# Nanobody substitutions at a helical site on a bacterial M15 peptidase

A protein surface rich in methionine and leucine poses a problem of fit. Burying such side chains is favorable, but they offer no strong directional bonds to hold a partner in one orientation. The site considered here, on a bacterial M15 family peptidase, presents these residues on helices beside more polar groups and a loop. All structures and binding effects below are predictions and may be mistaken.

Target sequence: MPTRSLSDAVKELADAYSMASLAYMMTYPNAPQPFVTCVYRTTEEQLELYAQGRTKPGKILTQLKSGSKHNTKPSRAIDIAFRLAGGGLTWDKKHFINFAEIIKSMNPAVKWGGDWKKFKDYPHFEI

Starting nanobody: QVQLVESGGGLVQAGDSLRLSCAASGRTSSINAMGWFRQAPGKERERVASIILSDGTTDYADSVKGRFTISRDNAKRTLYLQMNTLKPEDTAVYYCAALTYRYSLYWGQGTQVTVSS

Predicted structure:
Amino acid sequence: MPTRSLSDAVKELADAYSMASLAYMMTYPNAPQPFVTCVYRTTEEQLELYAQGRTKPGKILTQLKSGSKHNTKPSRAIDIAFRLAGGGLTWDKKHFINFAEIIKSMNPAVKWGGDWKKFKDYPHFEI
Amino acid sequence: QVQLVESGGGLVQAGDSLRLSCAASGRTSSINAMGWFRQAPGKERERVASIILSDGTTDYADSVKGRFTISRDNAKRTLYLQMNTLKPEDTAVYYCAALTYRYSLYWGQGTQVTVSS
């Protein structure tokens, strides 16, 4: 199973996320809060994810069969969503845009999947 | 840079009031927002209250609404947290935080608030 613990991420990325999450909550106090959905996944899990929308039903979620930055220990990538006050998660693009501005300002080495030209991956942040 | 020093913590009884102060020094003109956070043993640090300095907009965690008030004195560069009707659940180390326009986040050393029943 993919992990959700920041302890599985490269320390520089985990620290950037933690600082950015606090800054986000100060800047956007009424917005849903950042929530980590994935940090580390195995190459086997990556292959299963790649099969979705190709050999298995569902939406295409990744362009990588292998070699994802999620596939190393420690992971070089973190995926997030936003937790609503009443529970549940949202993937509304505006929250990712606002968070990306903050985390990139906290650490310019962090790259955001929403800046990719062809297959945008708004939840994805990597180093 | 920015330095923050908290004061005003202590041991009080349930129902009591305390006022926390946070003195800011250094490049304080760069500060965009300030807030109070708290951390109880074994728990994550949580936002208690925040204020945006440009327009005075405040926000509070649901657990403290109606009991706590954040305020500031721009001339003295001091942030306050008035804590009324304190409960044992408010026991924590309270941290002052400042966020600059360039998203640098600064923390004080914290001040202990202990509320006995």
């Amino acid at each position: 199973m993919p992990t959700r613990s920041l302890s599985d991420a490269v320390k520089e990325l985990a620290d950037a996320y933690s600082m950015a999450s606090l800054a986000y909550m100060m800047t956007y106090p009424n917005a849903p809060q950042p929530f980590v959905t994935c940090v580390y996944r195995t190459t086997e899990e990556q292959l299963e994810l790649y099969a979705q929308g190709r050999t298995k039903p569902g939406k295409i979620l990744t362009q990588l069969k292998s070699g994802s930055k999620h596939n190393t220990k420690p992971s070089r990538a973190i995926d997030i969503a936003f937790r609503l006050a009443g529970g549940g998660l949202t993937w509304d693009k505006k929250h990712f845009i606002n968070f990306a501005e903050i985390i990139k300002s906290m650490n310019p080495a962090v790259k955001w999947g929403g800046d990719w030209k062809k297959f945008k991956d708004y939840p994805h942040f990597e180093i | 840079q920015v330095q923050l020093v908290e004061s005003g913590g202590g041991l009080v009884q349930a129902g009591d009031s305390l006022r926390l102060s946070c003195a800011a020094s250094g490049r304080t003109s760069s500060i965009n927002a300030m807030g109070w956070f708290r951390q109880a043993p074994g728990k994550e640090r949580e936002r208690v209250a925040s204020i945006i300095l440009s327009d005075g907009t405040t926000d509070y965690a649901d657990s403290v609404k109606g009991r706590f008030t954040i305020s500031r004195d721009n001339a003295k560069r001091t942030l306050y947290l008035q804590m009324n009707t304190l409960k044992p659940e408010d026991t924590a180390v309270y941290y002052c935080a400042a966020l600059t326009y360039r998203y640098s986040l600064y923390w004080g050393q914290g001040t202990q608030v202990t509320v006995s029943s």

Residues are numbered sequentially along each chain, without an antibody numbering scheme. All substitutions are in the binder. Each mutant is made from and compared with the incumbent, the best design so far, and its substitutions are kept only where stated.

## CDR3 and the helix bearing target Met26

The first mutant changes Ala97 to Met, Tyr103 to Met and Leu105 to Thr. Ala97 rests on target Met26, Tyr103 on target Glu101, Ile102 and Ser105, and Leu105 on target Leu22. The combination is predicted to be harmful. No reliable binding geometry emerges, and the three effects cannot be separated.

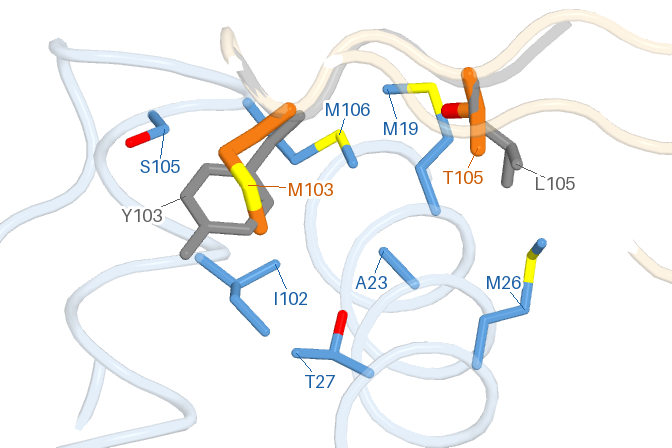
Tyr103 to Met and Leu105 to Thr, overlaid on the incumbent pose near target Met19, Met26 and Ile102, with old side chains gray, new ones orange and target residues blue. The close-ups each come from a single predicted structure, whose polar contacts are dashed; the text follows the consensus of the predictions, so the two can differ.

Changing only Leu105 to Phe places an aromatic ring at a position that touches target Leu22. This is predicted to be harmful. The mutant cannot be placed with confidence, so its contacts offer no explanation.

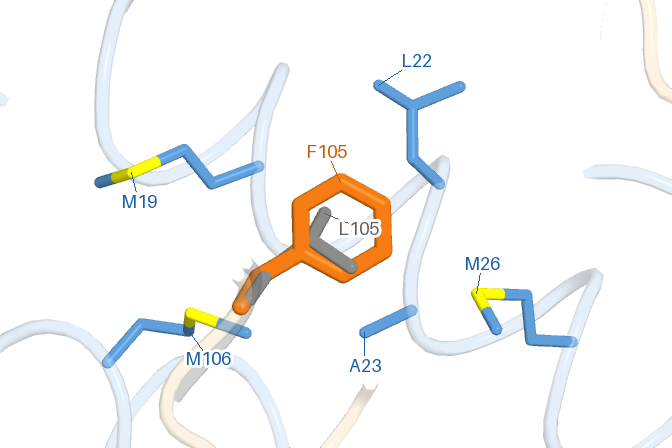
Leu105 to Phe, overlaid on the incumbent pose near target Met19, Leu22 and Met26.

The next mutant combines Asn32 to Tyr, Leu99 to Val and Leu105 to Ile. Asn32 has no stable contact, while Leu99 lies against target Ala23 and Met26, and Leu105 against target Leu22. The predicted effect is harmful, and the orientation is uncertain. Both aliphatic replacements branch near the backbone and may fit the helix less well, although Tyr32 could also be responsible.

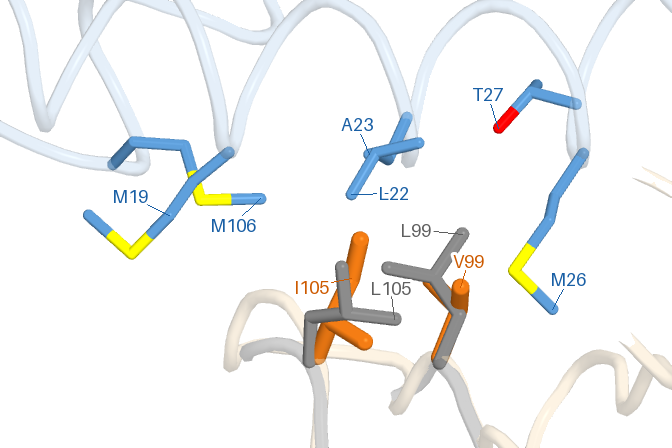
Leu105 to Ile and Leu99 to Val, overlaid on the incumbent pose near target Leu22, Ala23 and Met26.

Gly35 to Pro, Leu99 to Phe and Leu105 to Tyr alter a glycine that grazes target Met26 and the leucines covering target Leu22, Ala23 and Met26. Together they are predicted to be harmful, with no well-defined complex. Proline may distort the backbone, or the rings may crowd the interface.

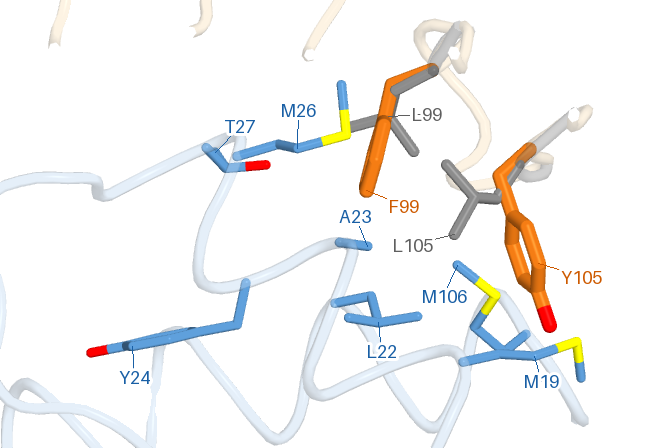
Leu99 to Phe and Leu105 to Tyr, overlaid on the incumbent pose near target Leu22, Ala23 and Met26.

Leu99 to Arg replaces the side chain lying on target Ala23 and Met26. The substitution is predicted to be harmful. No dependable contacts are obtained, but burying a charge against nonpolar residues is a plausible cost.

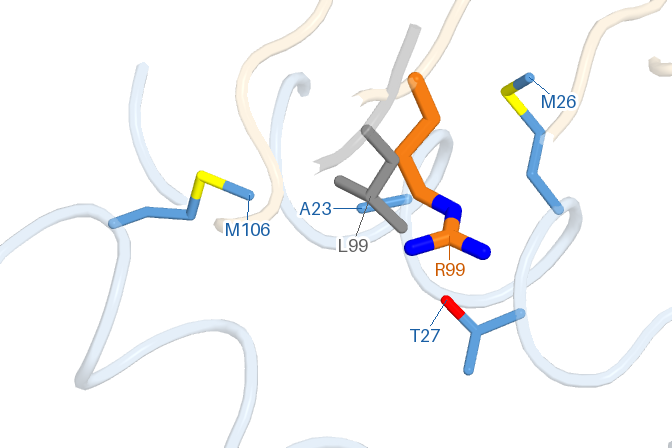
Leu99 to Arg, with target Ala23, Met26, Thr27 and Met106.

## CDR1 and CDR3 around the target methionines

Ile31 to Thr and Asn32 to Arg, at positions without stable target contacts, are combined with Leu105 to Phe, beside target Leu22. The set is predicted to be strongly helpful, and all three pass into the new incumbent.

Phe105 spreads across target Met19, Leu22, Ala23, Met26 and Met106. Binder Arg32 and Tyr103 both gain contact with target Thr27, while Thr31 still has no steady partner and Ala97 leaves target Met26. The ring plausibly buries more nonpolar surface than leucine does. Because Phe105 alone is predicted to be harmful, however, the gain depends on one or both CDR1 substitutions, perhaps through Arg32 steadying the orientation.

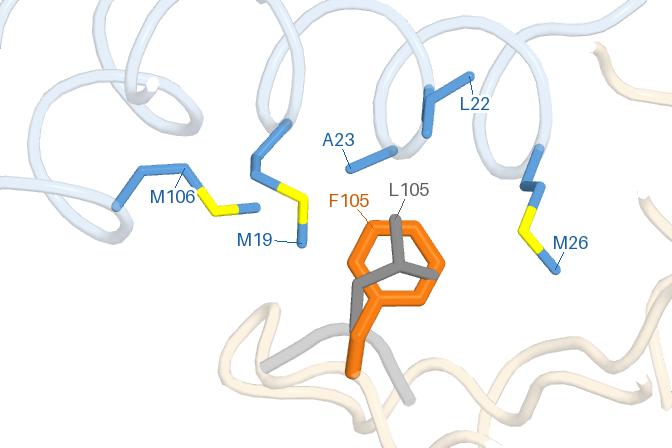
Leu105 to Phe, with target Met19, Leu22, Ala23, Met26 and Met106.

Another mutant carries Gly35 to Asp, Asp59 to Glu and Leu99 to Val. The original residues respectively skim target Met26, meet target Pro29, and cover target Ala23 and Met26. It is predicted to be strongly harmful and has no settled placement. A carboxylate near methionine or a shorter side chain at position 99 could contribute, but neither is isolated.

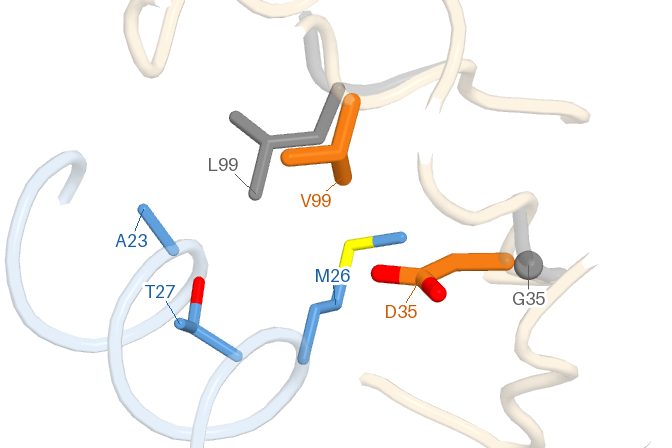
Leu99 to Val and Gly35 to Asp, overlaid on the incumbent pose near target Ala23, Met26 and Thr27.

Phe105 to Asn exchanges the ring spanning target Met19, Leu22, Ala23, Met26 and Met106 for an amide. A strongly harmful effect is predicted, and the binding geometry becomes unreliable. A small polar group probably cannot cover this hydrophobic patch.

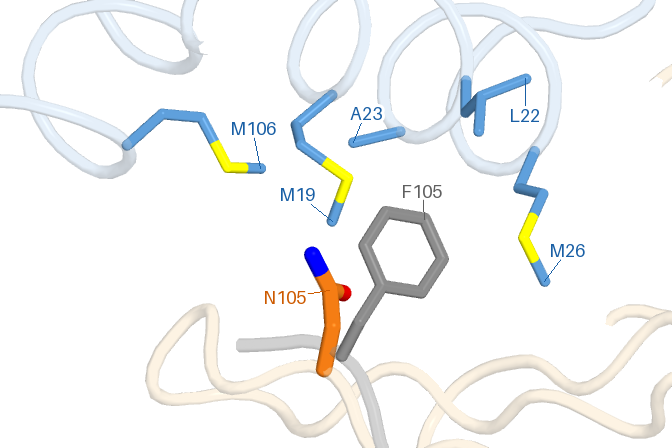
Phe105 to Asn, overlaid on the incumbent pose near target Met19, Leu22 and Met26.

Phe105 to Tyr adds a hydroxyl to the ring on that same patch. This is predicted to be harmful. The binder adopts a different pose, in which Tyr105 touches target Asp15, Ala16, Met19 and Met106 and hydrogen-bonds to the Ala16 backbone. The hydroxyl's need for a polar partner may favor the shift, and the new bond does not appear to compensate.

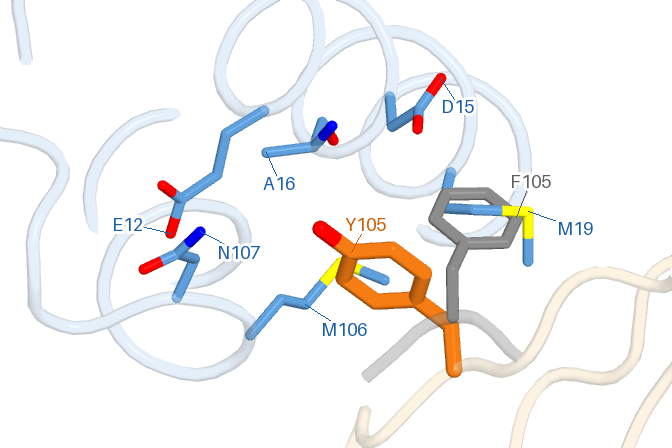
Phe105 to Tyr, with the incumbent overlaid on the new pose near target Asp15, Ala16, Met19 and Met106.

Binder Tyr103 lies against target Thr27, Glu101, Ile102 and Ser105. Changing Tyr103 to Ile is predicted to be strongly harmful. No trustworthy complex results, possibly because isoleucine lacks the reach and hydroxyl with which tyrosine spans these partly polar helical segments.

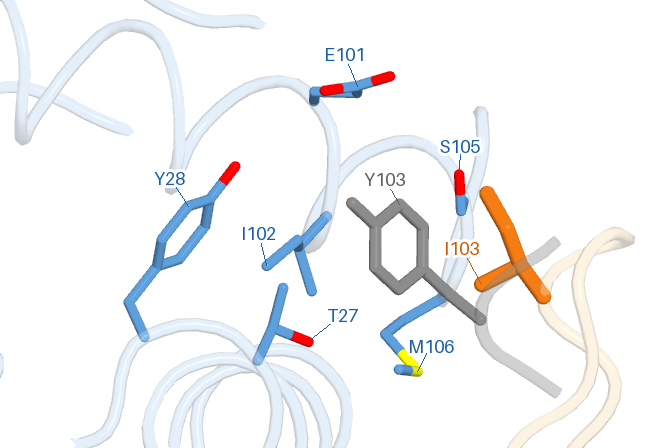
Tyr103 to Ile, overlaid on the incumbent pose near target Thr27, Glu101, Ile102 and Ser105.

Leu99 to Pro, at the contact with target Ala23 and Met26, is predicted to be strongly harmful. The binder's position is left unresolved. Proline shortens the side chain and constrains the backbone, either of which could disturb CDR3.

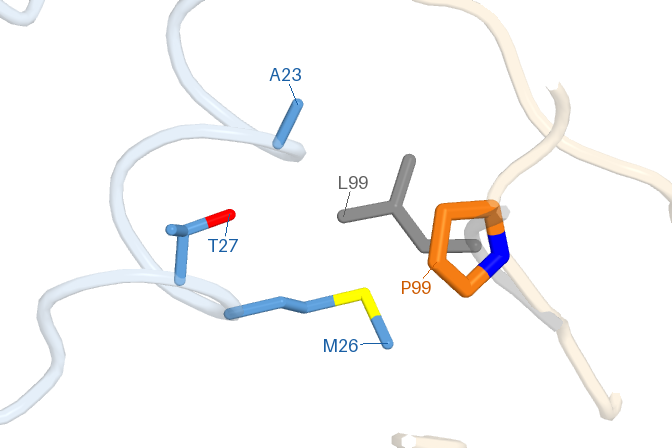
Leu99 to Pro, overlaid on the incumbent pose near target Ala23, Met26 and Thr27.

Gly35 to Ala adds a methyl group where the binder only brushes target Met26. The change is predicted to be strongly harmful. Ala35 does make contact with that methionine, so the contacts alone do not explain the result. Space may be too tight, or the backbone may need glycine's freedom.

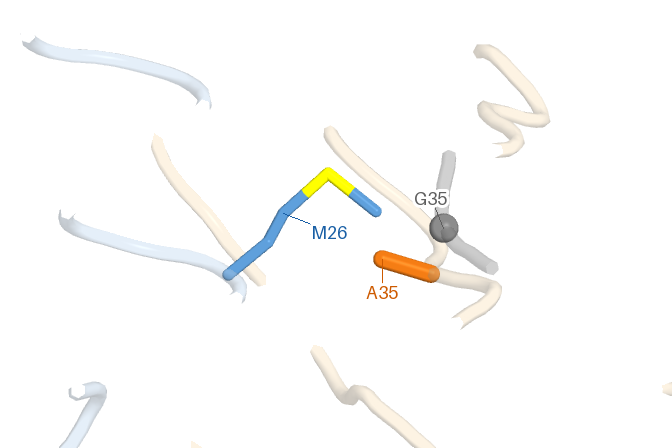
Gly35 to Ala, with target Met26.

Leu99 to Tyr offers a phenol ring to target Ala23 and Met26 in place of leucine. Its predicted effect is strongly harmful, with no clear docking arrangement. Together with the other replacements at this position, it suggests a space suited to leucine's size and nonpolar shape.

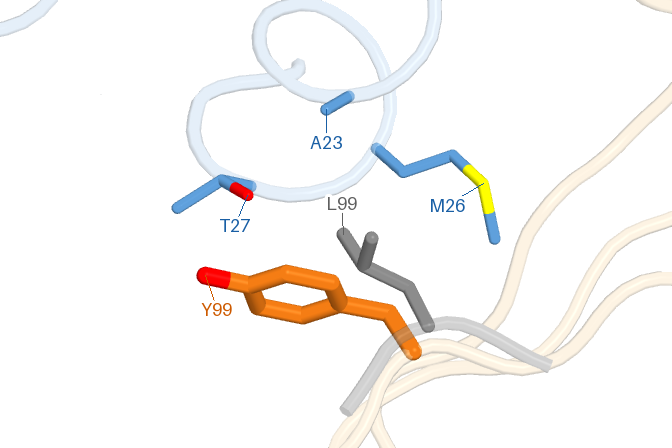
Leu99 to Tyr, overlaid on the incumbent pose near target Ala23, Met26 and Thr27.

## The helix end and the adjoining target loop

Ala33 to Ser adds a hydroxyl to a small CDR1 residue resting on target Met26. It is predicted to be helpful, and this mutant becomes the incumbent.

Ser33 retains the contact and hydrogen-bonds to the Met26 backbone. In CDR2, Thr57 now meets target Pro29, and Asp59 touches target Asn30 and hydrogen-bonds to its backbone, although Phe105 in CDR3 loses target Met106. Carbonyls near the end of a helix often lack partners within it, so serine may satisfy one while settling the binder toward the loop.

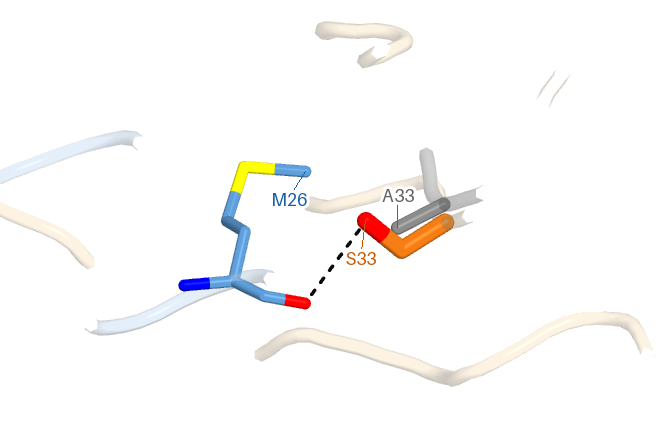
Ala33 to Ser, with target Met26.

Ser50 to Asp changes a CDR2 residue in marginal contact with target Met25 and Met26. The substitution is predicted to be strongly harmful. Asp50 sits against Met26 and binder Phe105 regains target Met106, but Ser33 loses both its hydrogen bond and its packing with Met26, and binder Ile52 separates from target Pro29. A carboxylate beside methionine is probably poorly solvated and may displace its neighbors.

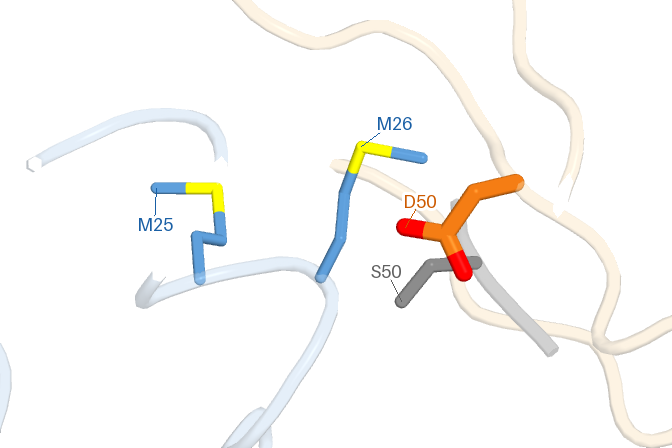
Ser50 to Asp, with target Met25 and Met26.

Leu99 to Thr puts a shorter, hydroxyl-bearing residue at the contact with target Ala23 and Met26. This is predicted to be strongly harmful, and no credible pose is found. Threonine likely supplies too little nonpolar surface at the required distance.

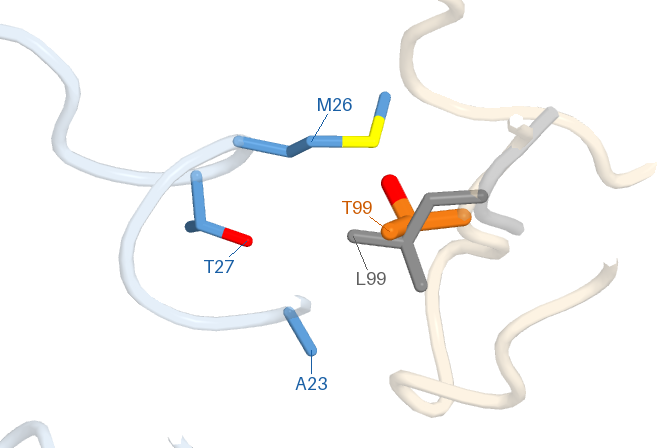
Leu99 to Thr, with target Ala23, Met26 and Thr27.

Asp59 to Glu, Leu99 to Glu and Tyr103 to Phe are made together. In the incumbent, Asp59 engages target Pro29 and Asn30, and Leu99 covers target Ala23 and Met26. Tyr103 touches target Thr27, Glu101 and Ile102, with a hydrogen bond to Glu101. The combination is predicted to be strongly harmful.

The binder is repositioned: Glu59 meets target Met19, Glu99 touches target Ser18 and Leu22 and hydrogen-bonds to Ser18, and Phe103 lies on target Leu6, Tyr17 and Val36. The charge at position 99 or the missing hydroxyl could disfavor the earlier pose, but no single substitution can be blamed.

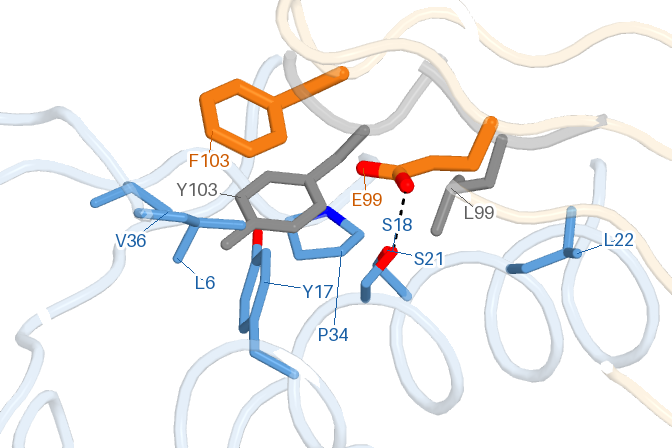
Tyr103 to Phe and Leu99 to Glu, with the incumbent overlaid on the new pose near target Leu6, Tyr17, Ser18, Leu22 and Val36.

## The interface as a whole

The best design carries Ile31 to Thr, Asn32 to Arg, Ala33 to Ser and Leu105 to Phe. It is predicted to be far better than the starting nanobody, and its interface is modelled with confidence.

Final sequence: QVQLVESGGGLVQAGDSLRLSCAASGRTSSTRSMGWFRQAPGKERERVASIILSDGTTDYADSVKGRFTISRDNAKRTLYLQMNTLKPEDTAVYYCAALTYRYSFYWGQGTQVTVSS

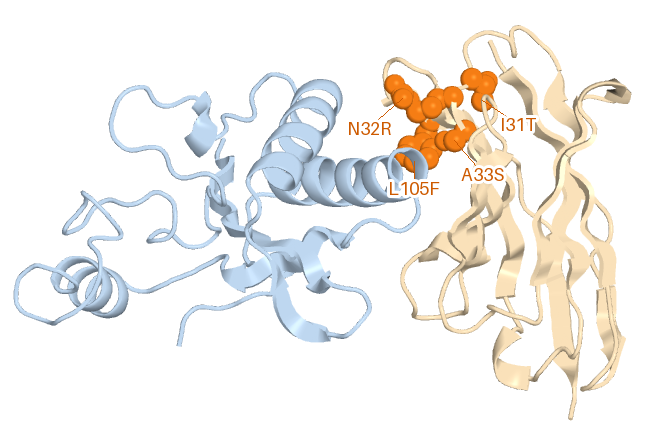
The final complex, with the target pale blue, the binder pale orange and side chains that differ from the start shown as orange spheres.

The predictions favor a closely fitted nonpolar center over target Met19, Leu22, Ala23 and Met26. The binder supplies it with Leu99 and Phe105, supported by framework Phe37 and Trp107, although phenylalanine at 105 is favored only in designs that also carry Thr31 and Arg32. Around this center, the favored residues combine packing with hydrogen bonds: Tyr103 to target Glu101, Ser33 to the backbone of target Met26, and Asp59 to the backbone of target Asn30. Binder Arg32 rests on target Thr27, while Ile52 and Thr57 cover target Pro29.

The predictions argue against enlarging binder Gly35, introducing charge beside target Met26, or replacing Leu99 with shorter, polar or aromatic residues. They also disfavor a polar group at binder position 105 and loss of the ring at 103. An added contact or hydrogen bond appears useful here only when it suits the fit of the surrounding interface.